# Fitting a helical minibinder to a BlaI/MecI/CopY regulator

A protein surface that mixes hydrocarbon with charge poses a double problem: a partner must cover the nonpolar side chains closely without stranding the polar groups beside them. The site studied here, on a BlaI/MecI/CopY family transcriptional regulator from Lachnospiraceae, was such a surface, largely helical, with leucines, isoleucines and aromatic rings set among glutamates and lysines.

Target sequence: MKTKVSGAELEILEYLWKVREACTFAALLYHFNTVKNKQWCRQTLNTCLLRLKKRGLLQQDKIGTKSFYTPTLTRVEYEQKCAEEILQEAYGGTLANFIAALTGKDSITEIDKDELLDYILSRK

Starting binder sequence: VMSPRARRRRLLEELRAQLRSDFDEYMRRRKQSGGPPHDGITDRDLRLVYNFFMNLIDEALARQ

Predicted starting complex, target first:
Amino acid sequence: MKTKVSGAELEILEYLWKVREACTFAALLYHFNTVKNKQWCRQTLNTCLLRLKKRGLLQQDKIGTKSFYTPTLTRVEYEQKCAEEILQEAYGGTLANFIAALTGKDSITEIDKDELLDYILSRK
Amino acid sequence: VMSPRARRRRLLEELRAQLRSDFDEYMRRRKQSGGPPHDGITDRDLRLVYNFFMNLIDEALARQ
């Protein structure tokens, strides 16, 4: 299952990253309908929240009768996972392949790039 | 004679500068050629991967 989301799901994540606190269902619905003027019914928001939960991008915690929603990843962690998936799908999972695609060259430099790439990735 | 640590730092800085230049040129040529990327790779996807690598390089420099 791909990590990258778009549309309403991404807008929900972006808002949660901006406010940096758990939100109730009611708070989310208020924000998107009153501030963003999305005109979402409750079912639309619930469907988006369930999809985000199923992807592992959102955590729901019940405190009393209220559910609170928080992202499981920071924005940076989300973007990193998306980038890793794109790298794997399009470039064989290597920085070297990405660089080669950008330049149209066999190699970016004559330096010891294998050692440098290993250091960057912190594998050694 | 430069130490291995000093050489690595210099190479990381060179890589960062080269990657930035190559990415800017690639995106410029891509805009001039028009049309979306093959295999459904959007400009946003490319920027995500580029930012990922630039962040890795910056983290490696911070460890120096």
């Amino acid at each position: 299952m791909k990590t990258k989301v778009s549309g309403a799901e991404l807008e929900i994540l972006e808002y949660l990253w901006k406010v940096r606190e758990a939100c109730t269902f009611a708070a989310l619905l208020y924000h998107f309908n009153t501030v963003k003027n999305k005109q979402w019914c409750r079912q639309t928001l619930n469907t988006c929240l369930l999809r985000l939960k199923k992807r592992g991008l959102l955590q729901q915690d019940k405190i009393g009768t209220k559910s609170f929603y928080t992202p499981t990843l920071t924005r940076v962690e989300y973007e990193q996972k998306c980038a890793e998936e794109i790298l794997q799908e399009a470039y064989g999972g290597t920085l070297a392949n990405f660089i080669a695609a950008l330049t149209g060259k066999d190699s970016i430099t004559e330096i010891d790039k294998d050692e440098l790439l290993d250091y960057i990735l912190s594998r050694k | 004679v430069m130490s291995p640590r000093a050489r690595r730092r210099r190479l990381l800085e060179e890589l960062r500068a080269q990657l930035r230049s190559d990415f800017d040129e690639y995106m410029r040529r891509r805009k001039q050629s028009g049309g979306p990327p093959h295999d459904g790779i959007t400009d946003r996807d490319l920027r995500l991967v580029y930012n990922f690598f630039m962040n890795l390089i910056d983290e490696a420099l911070a460890r120096q």

All structures were computed, and every effect described came from a model's assessment of the predicted interface, not from measurement.

The 64-residue binder began with two helices laid against the target. Helix 1 met the target's F98, L102 and T103 and, farther along, L116, Y119 and I120. Helix 2 ran from the target's K4 and E79 across I86, L87, L95 and F98 to Y119. A script chose the mutations, and each variant was built on and compared with the current lead, initially this starting design.

## I41A+R63H+Q64F

This variant ranked far worse. The binder's loop residue I41 had rested against the target's A90 and Y91, while R63 and Q64, at the binder's C-terminus, had hydrogen-bonded to the target's Y119. Alanine offers less surface, histidine has less reach than arginine, and a phenylalanine side chain lacks hydrogen-bonding groups. No reliable pose emerged, and no single mutation could be blamed.

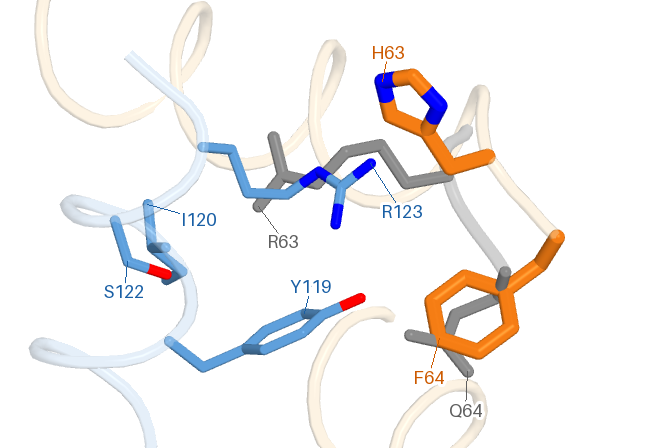
R63H and Q64F near the target's Y119 and R123, with old side chains in gray, new ones in orange and target residues in blue. Here and below, any dashes link polar atoms that lie close in one sampled model; the text goes by what most predictions agree on, which may be fewer bonds.

## D45Y+L56R+A60M

Predicted binding was much weaker with these helix 2 mutations. D45 had formed a salt bridge with the target's K4, and L56 and A60 had touched its I120 and Y119. The model could not place the variant with confidence. Added bulk, or an arginine charge facing hydrocarbon, may have been responsible.

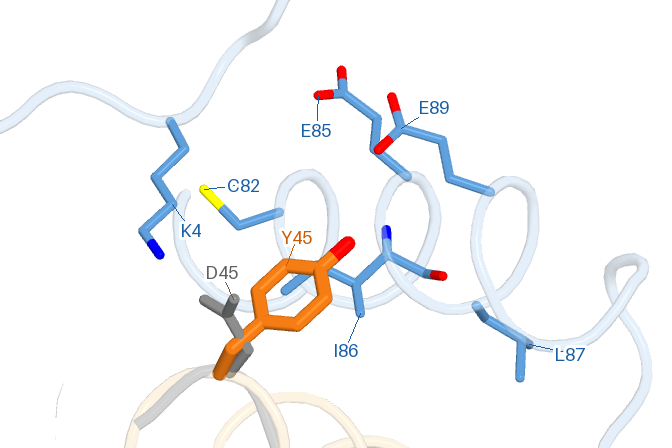
D45Y near the target's K4 and I86, with the variant laid onto the earlier design's pose.

## Y26L

Y26L, in helix 1, ranked worse. Leucine still met the target's L102, but the binder's F23 lost that partner. Far away, the binder's R63 left the target's Y119 and approached the like-charged R123. The cost seemed to lie in these indirect changes.

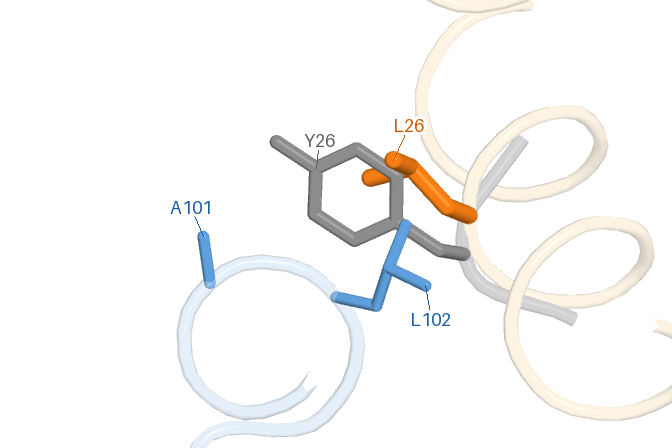
Y26L beside the target's A101 and L102.

## L56F

L56F was predicted to destabilize the complex. The ring kept leucine's contact with the target's I120, but the binder's R29 and R63 lost their hydrogen bonds to the target backbone, and its A60 left Y119. The binder's R44 also neared the target's R75, another positive charge. A broader, stiffer side chain may have disturbed the seating of helix 2.

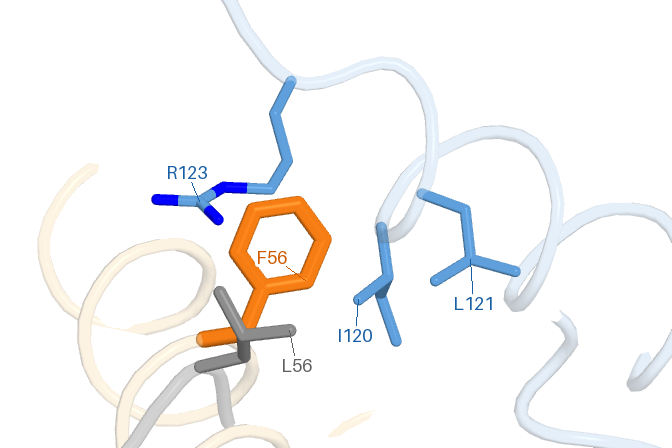
L56F next to the target's I120, L121 and R123.

## E14K+L15Q+Y26H

These helix 1 mutations made predicted binding far weaker, leaving no dependable pose. E14 had lacked a steady partner, whereas L15 had touched the target's I108 and L116, and Y26 its L102. An amide facing aliphatic side chains could be costly to desolvate, although glutamine's share was not isolated.

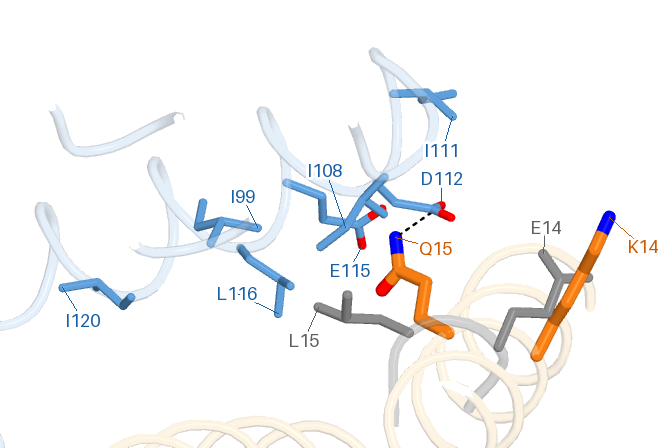
L15Q and E14K near the target's I108, E115 and L116.

## L11I+L12I+L48W

The variant ranked worse. In helix 1, both isoleucines retained the target's L116, but position 12 lost Y119. In helix 2, tryptophan extended position 48's reach from the target's E79 to K4, Y78, C82 and A83 as well. Meanwhile, the binder's L56 traded I120 for L121. A wider footprint at one position did not ensure a better complex.

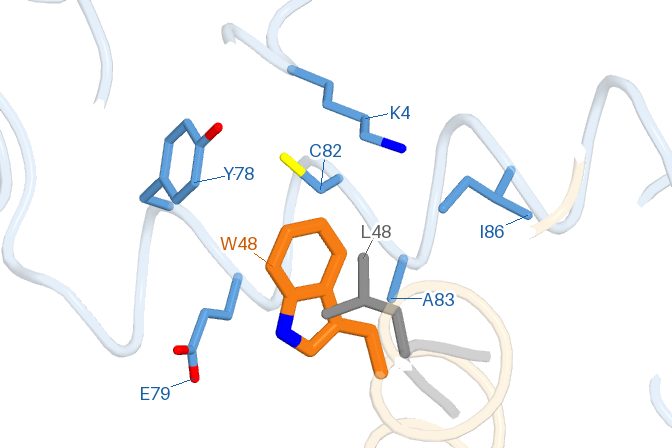
L48W among the target's K4, Y78, E79, C82 and A83.

## R8I+E25A+R44V

Predicted binding was essentially unchanged, and the starting design remained the current lead. In helix 1, isoleucine only grazed the target's Y119, which R8 had lain against. E25 and R44 had little or no target contact to lose. The binder's L15 and L19 picked up the target's L95, perhaps offsetting the departure of its A60 and R63 from Y119.

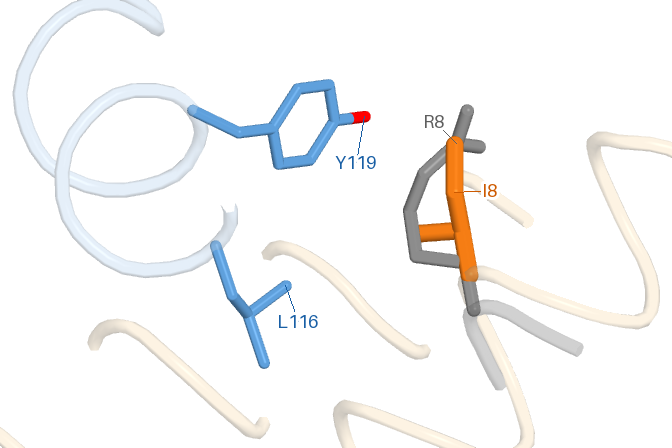
R8I near the target's L116 and Y119.

## R44E+D45N+F52Y

This helix 2 combination was predicted to stabilize the complex and became the current lead. R44 had merely brushed the target's L10, but glutamate formed a salt bridge with its K4. Asparagine gave up D45's bridge to that lysine while staying against K4 and I86, and the binder's L48 gained K4 too. Tyrosine kept phenylalanine's place along the target's Q80, A83 and E84.

The negative charge had thus moved by one residue, and a positive charge near the lysine was gone. That was a plausible source of the gain, as was a hydroxyl on a ring with polar neighbors, but the contributions were not separated.

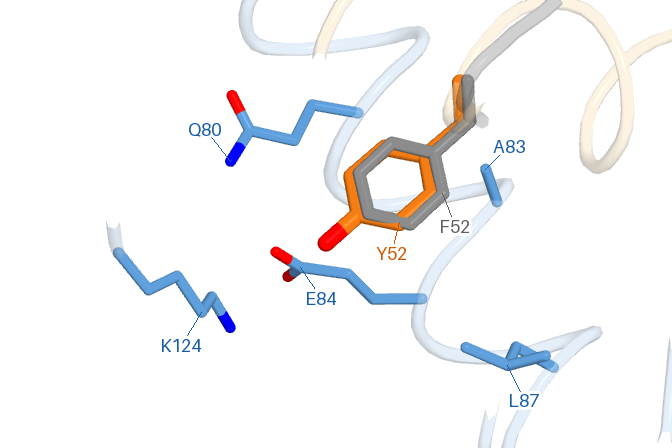
F52Y alongside the target's Q80, A83 and E84.

## L15Y

L15Y left the ranking about level and was not retained. In the current lead, this helix 1 leucine touched the target's L116, and tyrosine added I120. The binder's F53 gained the target's I99 and L117 but lost L87, while its L19 lost F98. The gains and losses appeared to cancel.

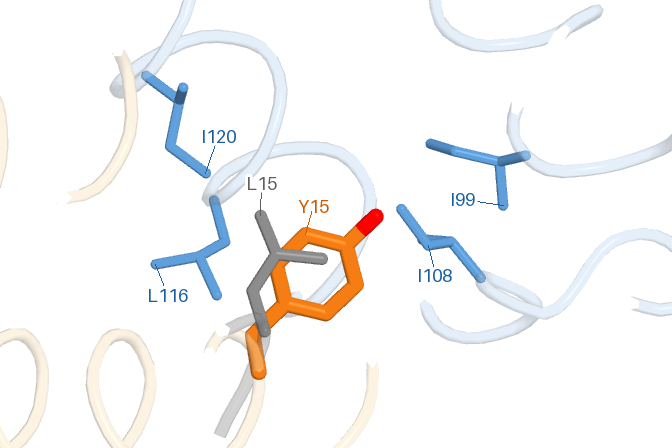
L15Y near the target's I99, I108, L116 and I120.

## I41V+L46M+Y50F

These mutations made no appreciable difference to predicted binding and were set aside. Flexible M46, in helix 2, settled against the target's F98, A101 and L102, where leucine had only skimmed Y91 and F98. However, position 50 loosened from F98, and loop position 41 left A90 and Y91. The pose shifted, turning the binder's L11 and L12 toward the target's L117, with no net advantage.

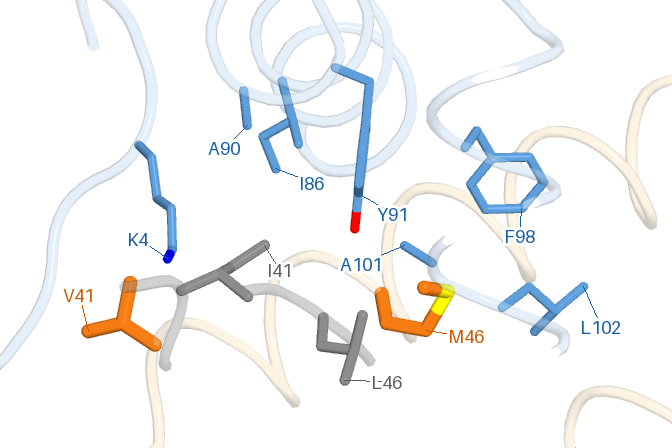
L46M and I41V, with the target's A90, Y91, F98 and L102.

## L12I+Y52L+F53W

The ranking fell steeply, and the binding geometry became uncertain. L12 had touched the target's Y119 and I120, Y52 had covered Q80, A83 and E84, and F53 had nestled among L87, L95 and F98. Shrinking one helix 2 aromatic while enlarging its neighbor may have spoiled a close fit, though L12I could also have contributed.

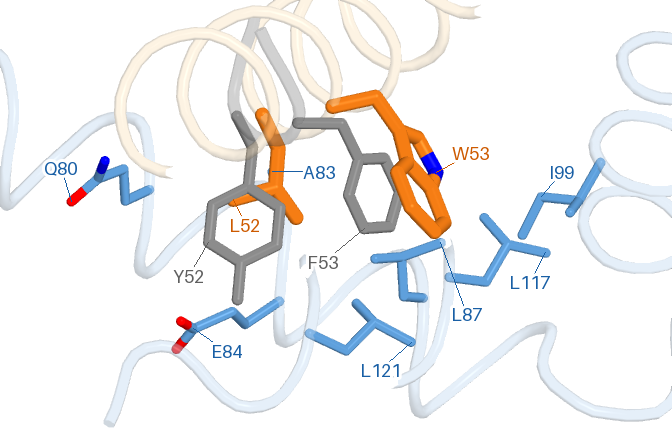
F53W and Y52L near the target's Q80, A83, E84 and L87.

## Y26S

Predicted binding was weaker with Y26S. Serine exchanged tyrosine's contact with the target's L102 for a hydrogen bond to the A101 backbone. The pose moved, and the binder's L11, L12 and L19 lost the target's L116, I120 and F98, respectively. The hydrogen bond and some new helix 2 contacts apparently did not repay the loosening of helix 1.

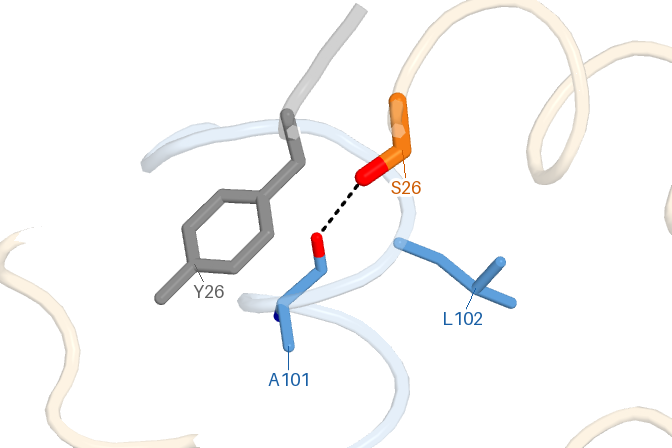
Y26S beside the target's A101 and L102.

## L15I

L15I ranked better and was carried forward in the current lead. Where leucine had touched the target's L116, isoleucine reached K113, L116, L117 and I120. The binder's R7 gained a salt bridge with the target's D114, and its R8 and L11 moved from Y119 and L116 to L117.

Leucine and isoleucine are isomers, so this isolated change pointed to shape. Branching nearer the backbone probably let helix 1 settle more favorably against this nonpolar patch.

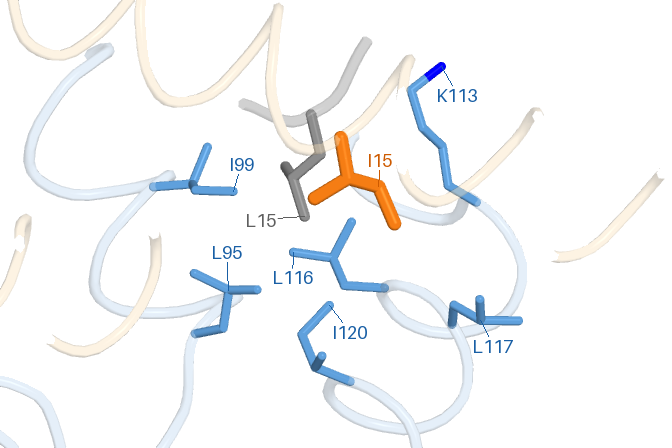
L15I among the target's K113, L116, L117 and I120.

## D22W+Y26W+F53W

The three tryptophans were predicted to destabilize the complex severely. W22 traded the target's L102 for I99, W26 kept L102, and W53 stayed among L87, L95 and F98 while adding T94 and exchanging Y119 for I120. The pose shifted, and the binder's R7, R8 and L11 lost their recently gained contacts with the target's D114 and L117. The combined bulk may have pushed helix 1 out of position.

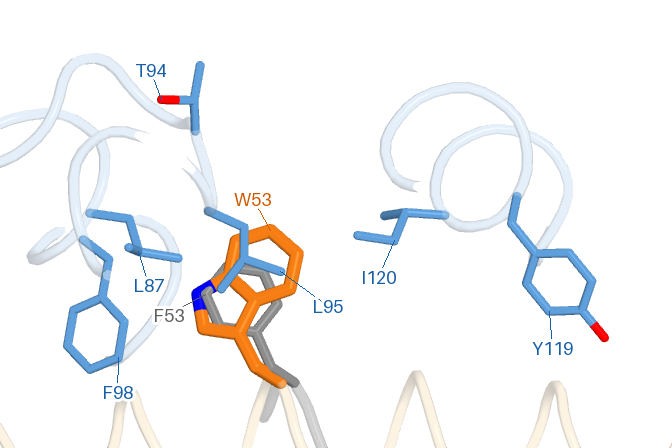
F53W near the target's L87, T94, L95 and F98.

## H38R

H38R was neutral in the ranking and was not kept. Neither histidine nor arginine at this binder loop position made lasting contact with the target, so the added charge presumably had little to act on.

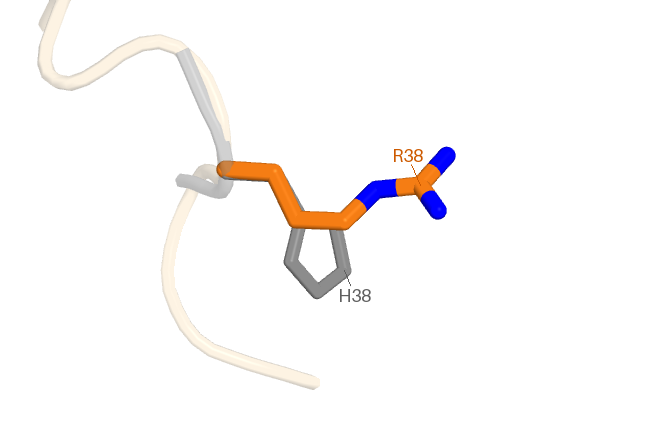
H38R, with no target residue close enough to be drawn.

## E14Y+I15F+F23I

This helix 1 variant ranked far worse. Tyrosine replaced E14's salt bridge to the target's K113 with a contact to I108. F15 gained the target's I99 and I108 but lost K113 and L117, and I23 kept L102 but lost F98. As the pose changed, the binder's R7 switched from the target's D114 to D112 and E115. Since tyrosine alone had been tolerated at position 15, a ring there was not a sufficient explanation.

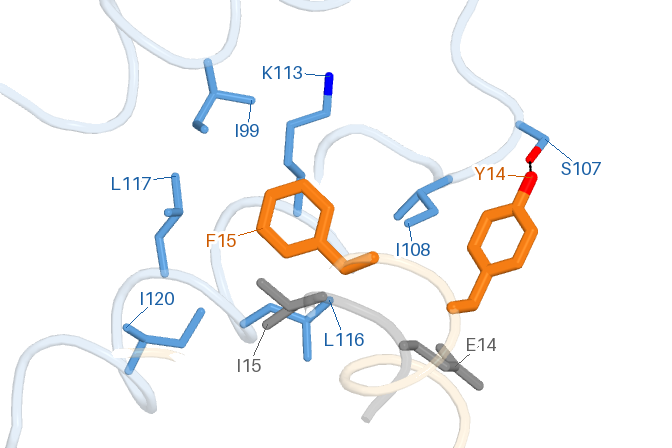
I15F and E14Y near the target's I108, K113, L116 and L117.

## D22A+Y26E+I41V

Predicted binding was stronger, and this variant became the current lead. Alanine kept D22's contact with the target's L102 but not T103, and removed a carboxylate from beside that leucine. E26 also touched L102, presumably through its methylene groups, while V41 only brushed A90 and Y91. The binder's F23 lost L102, but its L46 gained F98 and L102, and its Y52 hydrogen-bonded to the target's E84.

Closer seating of helix 2 may have explained the gain, which could not be assigned to one mutation. In this combination, position 26 did not need an aromatic ring.

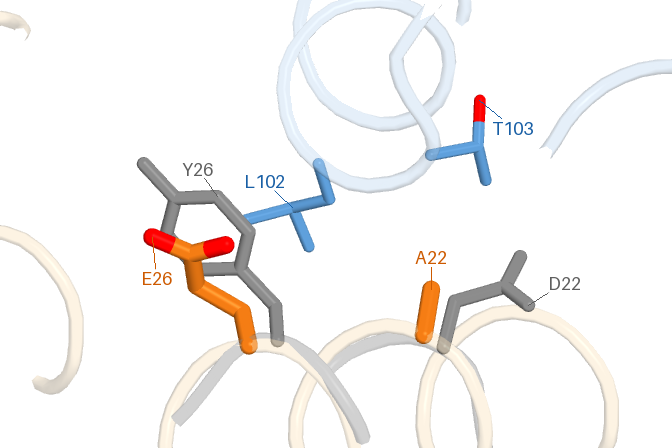
D22A and Y26E beside the target's L102 and T103, with the old binder laid onto the new pose.

## The resulting design

The best design overall carried L15I+D22A+Y26E+I41V+R44E+D45N+F52Y. It ranked far better than the starting binder, with a confidently predicted interface.

Final binder sequence: VMSPRARRRRLLEEIRAQLRSAFDEEMRRRKQSGGPPHDGVTDENLRLVYNYFMNLIDEALARQ

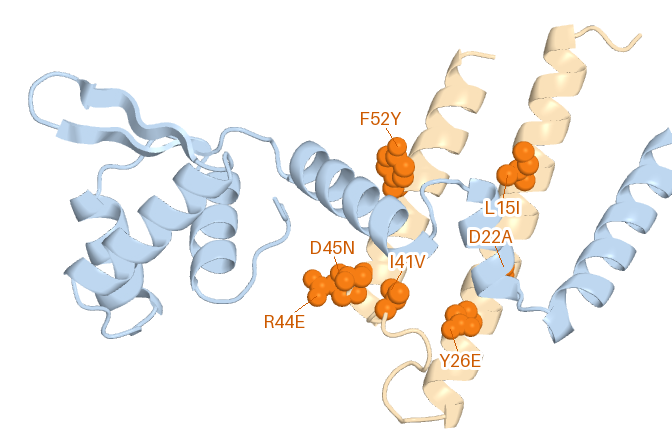
The final complex, with the target in pale blue, the binder in pale orange and side chains that differ from the start as orange spheres.

## What this target wants from a binder

The predictions favored a nonpolar core centered on the target's F98. The binder's L19, L46, V49, Y50 and F53 surrounded that ring, with V49 also covering the target's I86 and L87, and F53 its L87 and L95. The target's L102 was met by the binder's L46, a small A22 and E26.

At the polar edge, the favored arrangement placed glutamate at binder position 44 opposite the target's K4, supported by neutral N45 and aliphatic L48. Tyrosine at 52 supplied both a ring for the target's Q80 and A83 and a hydrogen bond to E84. These polar choices succeeded only as parts of combinations. Isoleucine at 15 was the only mutation to improve the ranking alone, although its contacts were not among those defining the final interface.

The predictions disfavored phenylalanine at binder position 56 and lone replacements of Y26 by leucine or serine. Tryptophan at 22, 26, 48 or 53 and glutamine at 15 also warranted caution, though each was tested only with other mutations. Overall, the model favored side chains that let both helices sit well together, and extra bulk that enlarged a local contact often came with losses elsewhere.